Mutating a minibinder against signal peptidase I

The target was signal peptidase I from Planococcaceae, possibly one domain of it: MYDDPVKEAISWMRVIFMTVLLVVASRHFLFEPVAVHGESMMPTFEDDDKVMLVKIYTIENFDMIVFTAPNGVNFIKRVIGVPGDRISMKDDQLYVNGKPEAEPYLDKNREMAHQQGFEKLTDDFQEFIVPAESYYVLGDNRLNSMDSRVIGFISKESIIGEVKIRLSPLEHIGIVK

The starting binder had 63 residues: MEKLEKYFRSKRFRKVIKEYAKLFRENGGTNEEAFFELEELDEEPKNEEEAIEFLKERIKELQ

Folding the sequences together gives this model.
């Protein structure tokens, strides 16, 4: 009157299969681990750091995102302007829509720059409006980042996710801001 | 390893990159493609002058 061991084994195989499908679907649609290239986000991220991307997101000012260039090269930058924003920089003070914005993520870079004799982290630029479906992005390592200041806006299409968690190195695993 | 980023501190270098990016867009390229093209160097430049020469050669090819 009890269940057949073979029938029970088949039930367990169904559970395992559905669990694997859930994990694969979750990774494919919600999360993706990627490696960071370059030094443009130092000290926030170092070259070859691995981060977890969140694929379901609303991109807001100061989020960190990854975008893809051709051949699958990924770049991590910080969003400074979202579509429709008015952005300007004067005397190392960022203005978004006319409001001064603190950039506390630059505190270590400011300290290091002053020790090296630099007066500013970020050159002044005149106000502009971020176009539709486009983002203005800067690296946190302002003196060593090729970003929107010279290359231009990044399209929404090229963004593959928002960075929320650092996965490596192991001593620095955690949520990033 | 981005071979050109260490020269970004130079105002002269930034002017040349801006010219390249502008010309690249005028030839129908996207900004993401410009990021890729600047990542793809045959050799790492030894100094700022060599980095600028690489960019100027790329600018000539677009003209």

All structures and binding outcomes here were computed predictions, untested by experiment.

Round 1 tried E5R/A21I/F36I/L38M on the binder and gave a predicted loss. The variant could not be placed reliably, but E5, in helix 1, had formed a salt bridge with target K77 and a hydrogen bond to the target's M146 backbone. Arginine may have been repelled by that lysine, though any of the mutations could have contributed.

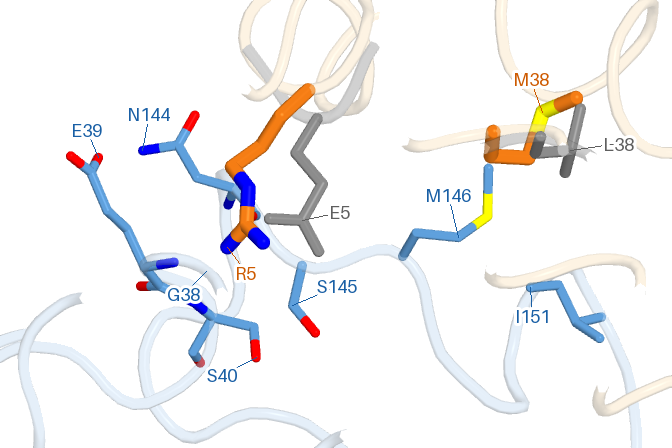
E5R and L38M with target S145, M146 and I151, showing old side chains in gray, new ones in orange and target residues in blue. Only one of the repeated predictions is pictured each time, with dashes for its possible hydrogen bonds; the discussion ignores those that don't recur across predictions.

In round 2, E33T/F36W lowered predicted affinity. In helix 3, E33 had rested against target P70, and F36 against target A69 and N71. Tryptophan might have crowded this patch, but no dependable model emerged to check.

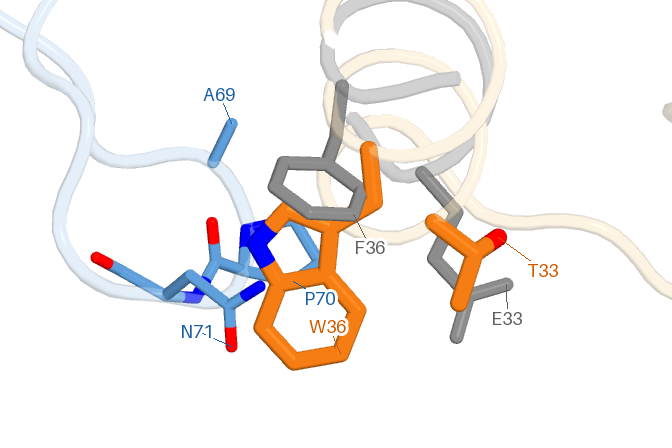
E33T and F36W near target A69, P70 and N71, overlaid on the parent's pose.

Round 3, R14F/E32Y, brought a large predicted loss and an uncertain placement. R14, in helix 2, had paired with target D123, while E32, in helix 3, had hydrogen-bonded to target S155 and S158. Phenylalanine cannot form a salt bridge, and tyrosine probably could not reproduce the carboxylate's bonds.

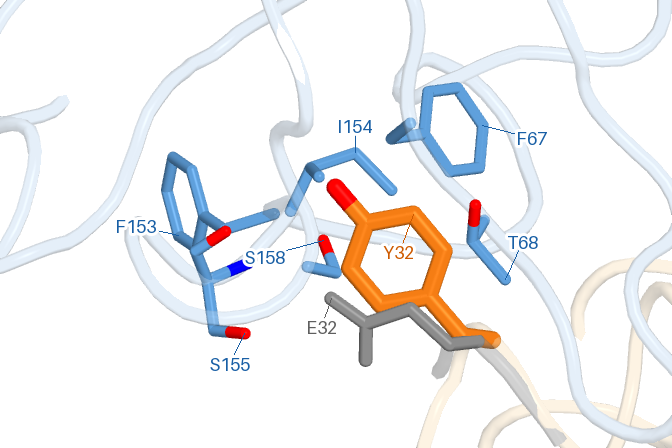
E32Y near target F67, S155 and S158, overlaid on the parent's pose.

Round 4's E2N/F8G/R14K/N31T was expected to hurt. Binder F8 had lain against target S145, M146, R149 and V150, and binder N31 had bonded to the target's F153 backbone. The new contacts were unresolved, but glycine removes the ring and tends to weaken helices, making it a plausible cause.

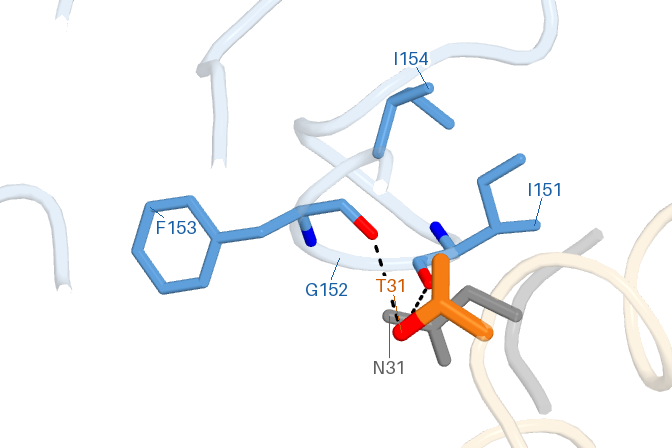
N31T beside target I151, G152 and F153.

With K6E/R9S/E32L/A34K in round 5, predicted affinity was lower. Binder R9 had reached target F118 and L143 and hydrogen-bonded to target N144. Serine probably lacked that reach, and leucine could not replace E32's side-chain hydrogen bonds, although the model was too uncertain to confirm this.

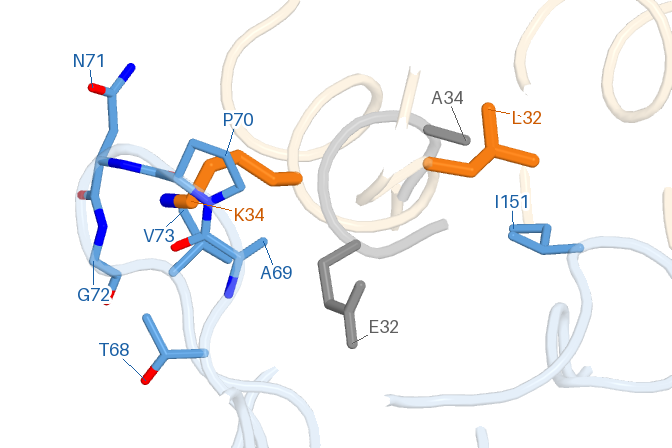
E32L and A34K with target P70, N71 and I151, overlaid on the parent's pose.

Round 6 introduced R9V/I17L/A21Y/N31V, for a predicted loss. The valines removed polar groups that had bonded to target N144 and F153, while tyrosine added bulk where A21 had met target I151. Without a trustworthy structure, these remained possible explanations only.

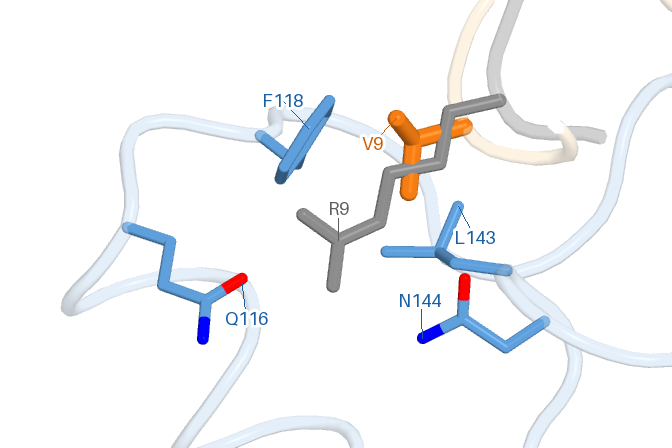
R9V near target Q116, F118, L143 and N144.

K18M, alone in round 7, was expected to hurt. K18, in helix 2, had leaned on target V150, which methionine should also tolerate. That contact did not explain the loss, and the variant's position was unclear.

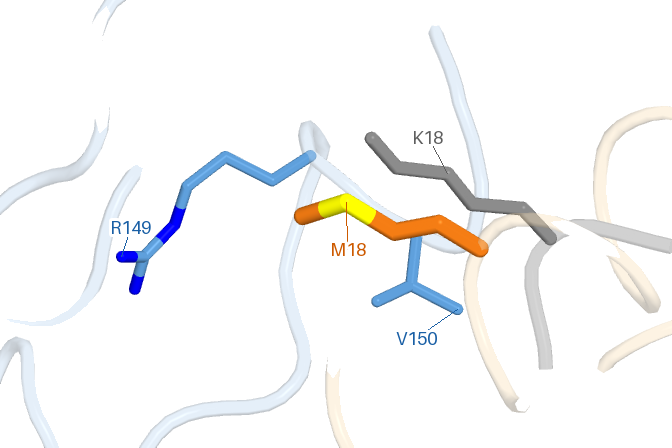
K18M beside target R149 and V150.

Round 8 tested E32D, and predicted affinity fell. No reliable placement was found. Aspartate keeps the charge but is one carbon shorter, suggesting that, in this arrangement, reaching target S155 and S158 mattered. The starting design remained the parent sequence, the best so far and the basis for new mutations.

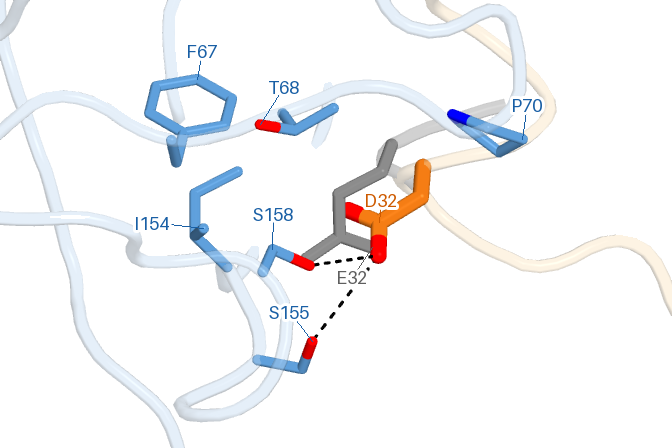
E32D near target I154, S155 and S158.

In round 9, E39S produced a large predicted gain. The binder's E39, in helix 3, had only grazed target F75, whereas serine settled against the ring. Removing a long, charged side chain may have let the helix approach this aromatic surface without the cost of burying a carboxylate. E39S entered the parent sequence.

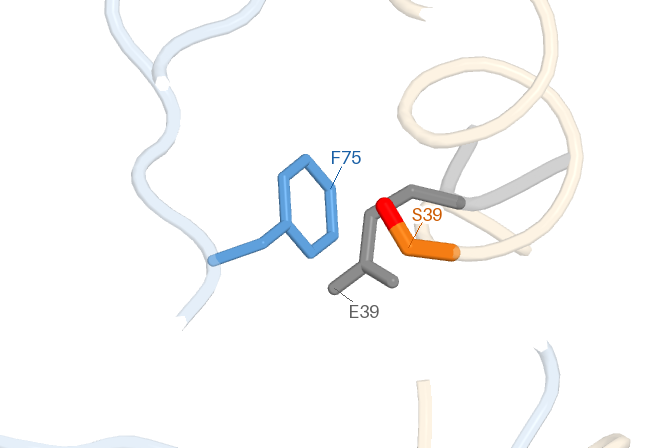
Binder mutation E39S beside target F75.

Round 10, E2K/E5R/K18R/F36L, gave a large predicted loss. New salt bridges joined binder K2 to target D47 and binder R5 to the target's own E39, while R18 bonded to the target's R149 backbone and L36 kept its predecessor's partners. However, position 5 lost target K77 and M146, and binder F8 lost target V150. The new charge pairs apparently could not compensate.

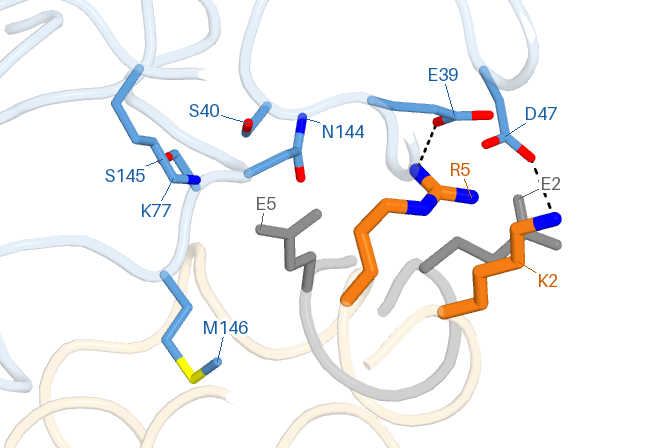
E5R and E2K with target E39, D47, K77 and M146.

Predicted affinity was lower for L38M in round 11. Leucine, in helix 3, had touched target M146 and I151; methionine kept only M146, although binder A34 now met target I151. The branched leucine probably filled this space better than a flexible, unbranched chain.

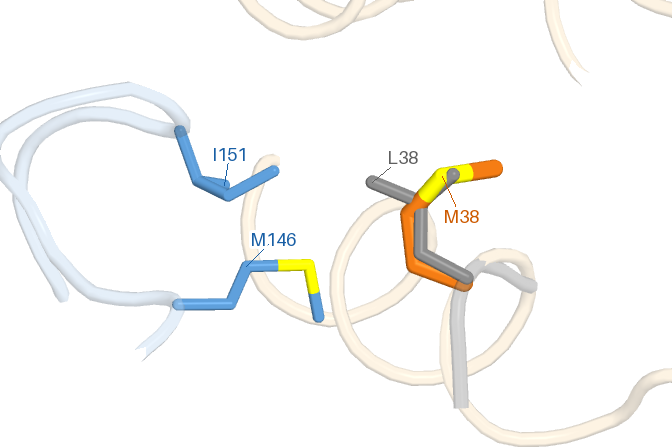
L38M near target M146 and I151.

Round 12's E2D/S10D/K18I/K22N was expected to hurt considerably. I18 still met target V150, and the other new residues made no lasting target contact. Elsewhere, binder R14 and E32 slipped off target V150 and I154 respectively, while binder N31 gained a bond to the target backbone. These modest changes did not account for so large a loss.

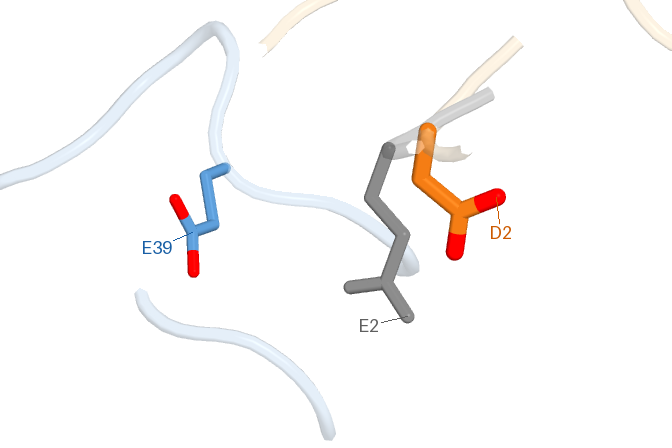
E2D with target E39.

Round 13 combined E32K/A34L/L41I/D42E, for a predicted gain. K32 gave up the bonds to target S155 and S158, L34 only brushed target V150 and I151, and I41 and E42 stayed off the interface. The binder shifted, bringing its M1, E2 and F13 against target I151, F75 and M146 respectively, while helix 2 lost some contacts. Repositioning may have made E32's bonds dispensable, but no single mutation could be credited. All four joined the parent sequence.

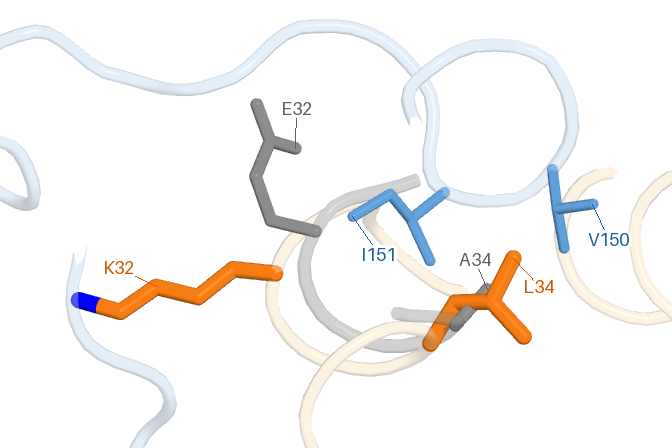
E32K and A34L with target V150 and I151, the old binder overlaid on the new pose.

E5S/F8H lowered predicted affinity in round 14. Serine kept the bond to the target's M146 backbone but lost the salt bridge to target K77. Histidine, smaller and more polar than phenylalanine, merely skimmed the target loop from L143 to V150, and binder L4 and F13 left target M146. Either mutation could have loosened helix 1.

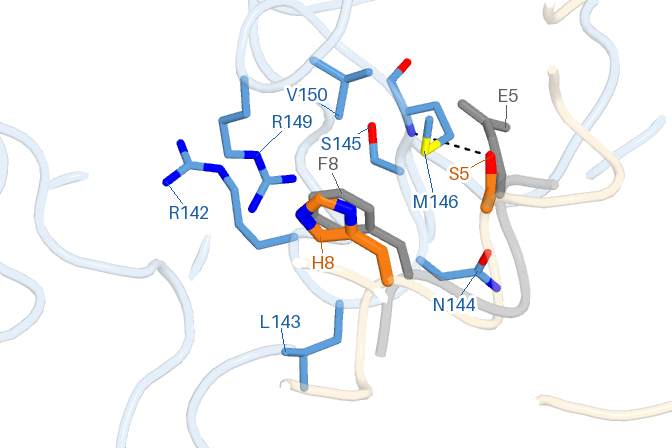
E5S and F8H near target L143, S145, M146 and V150.

Round 15 paired E2R/F35Y, and the result was a predicted loss. R2 still touched target F75. Y35 kept target A69, F75 and I151 but exchanged F67 for P70, and the backbone of binder S39 lost its hydrogen bond to target N71. The added hydroxyl may have suited this largely nonpolar patch poorly, though its effect was not isolated.

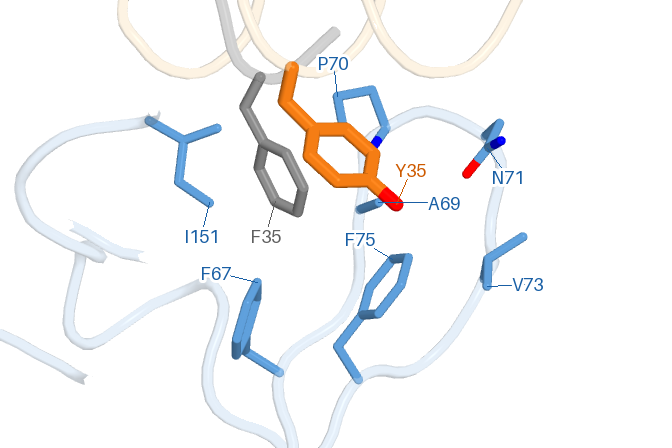
F35Y among target F67, A69, P70, F75 and I151.

In round 16, K18I/S39L was expected to help. Position 18 gave up a salt bridge it had acquired with target D123, and L39 lay against target N71 in place of serine's backbone hydrogen bond. Binder E5 and R9 gained packing with target N144, and binder A21 with target V150, while the binder's M1, E2 and L4 lost contacts. Closer packing may have outweighed the lost bonds. Both mutations were carried forward.

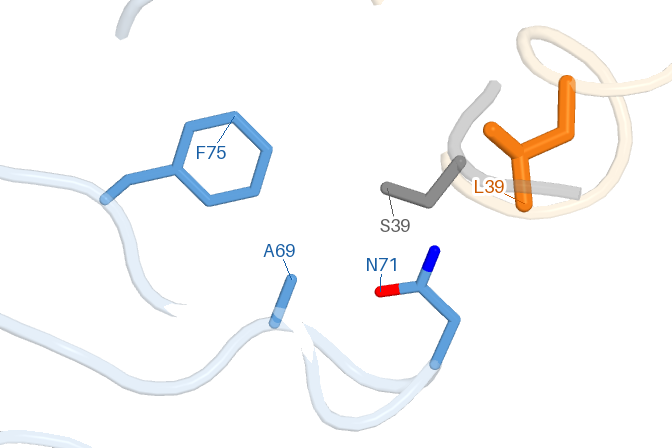
S39L near target A69, N71 and F75.

Predicted affinity was much lower with R9Y/R25M/N31E/K32W in round 17, and the variant found no convincing placement. Binder R9 had hydrogen-bonded to target Q116 and N144 and lain along target F118 and L143, while binder R25 had bonded to the target's V150 backbone. Losing both long hydrogen-bond donors was a plausible cause.

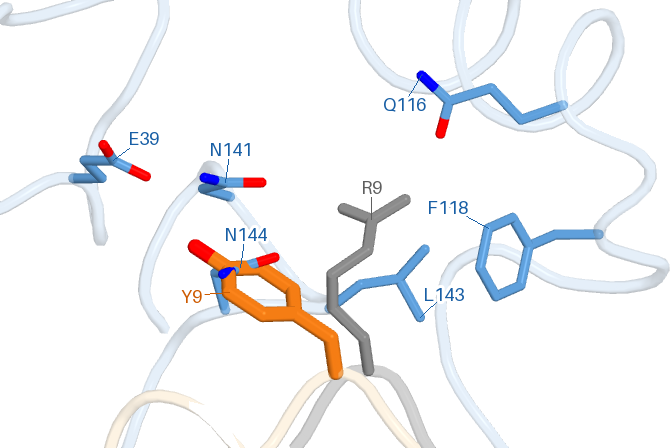
R9Y near target Q116, F118 and N144, overlaid on the parent's pose.

Round 18, F54L, left predicted affinity about the same. Neither side chain, in helix 4, engaged the target steadily, although binder L38 lost contact with target V150. The mutation was not kept.

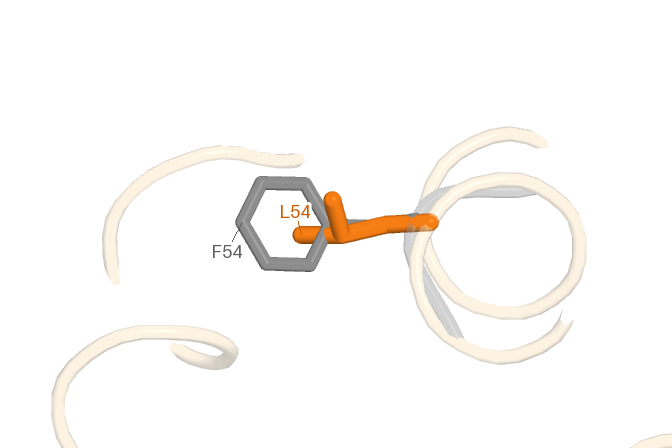
F54L, with no target residue close enough to draw.

The best design came from round 16 and carried K18I/E32K/A34L/E39L/L41I/D42E, a large predicted gain over the start, with a confidently modelled interface.

Its sequence was: MEKLEKYFRSKRFRKVIIEYAKLFRENGGTNKELFFELLEIEEEPKNEEEAIEFLKERIKELQ

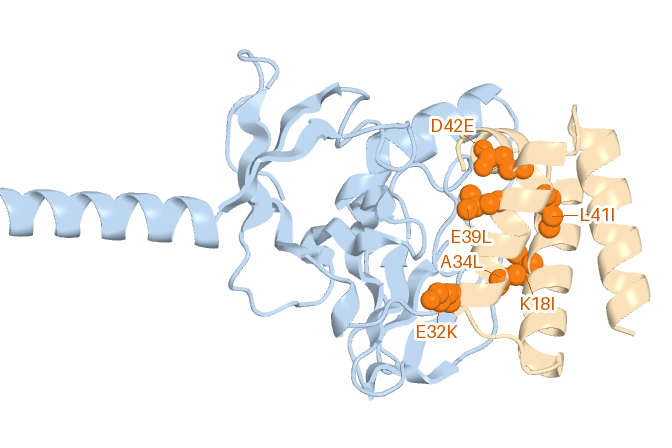
The final complex, with the target pale blue, the binder pale orange and side chains that differ from the start as orange spheres.

The predictions favored a binder that held the target's L143 to V150 loop with helices 1 and 2. On the binder, this meant glutamate at 5 for target K77, phenylalanine at 8 and isoleucine at 17 for target M146 and V150, and arginines at 9, 14 and 25 for target N144, D123 and the V150 backbone respectively. Helix 3 offered phenylalanines at 35 and 36 to the target patch around P70, N71 and F75, with leucine at 38 and an uncharged serine or leucine at 39. Positions 38 and 39 had support from single mutations; the other preferences were inferred from contacts and combined changes.

The predictions disfavored glutamate at binder position 39, methionine at 18 or 38, and aspartate at 32 in the original arrangement. More tentatively, they argued against reversing the charge at 5, shrinking the ring at 8 or replacing the interface arginines.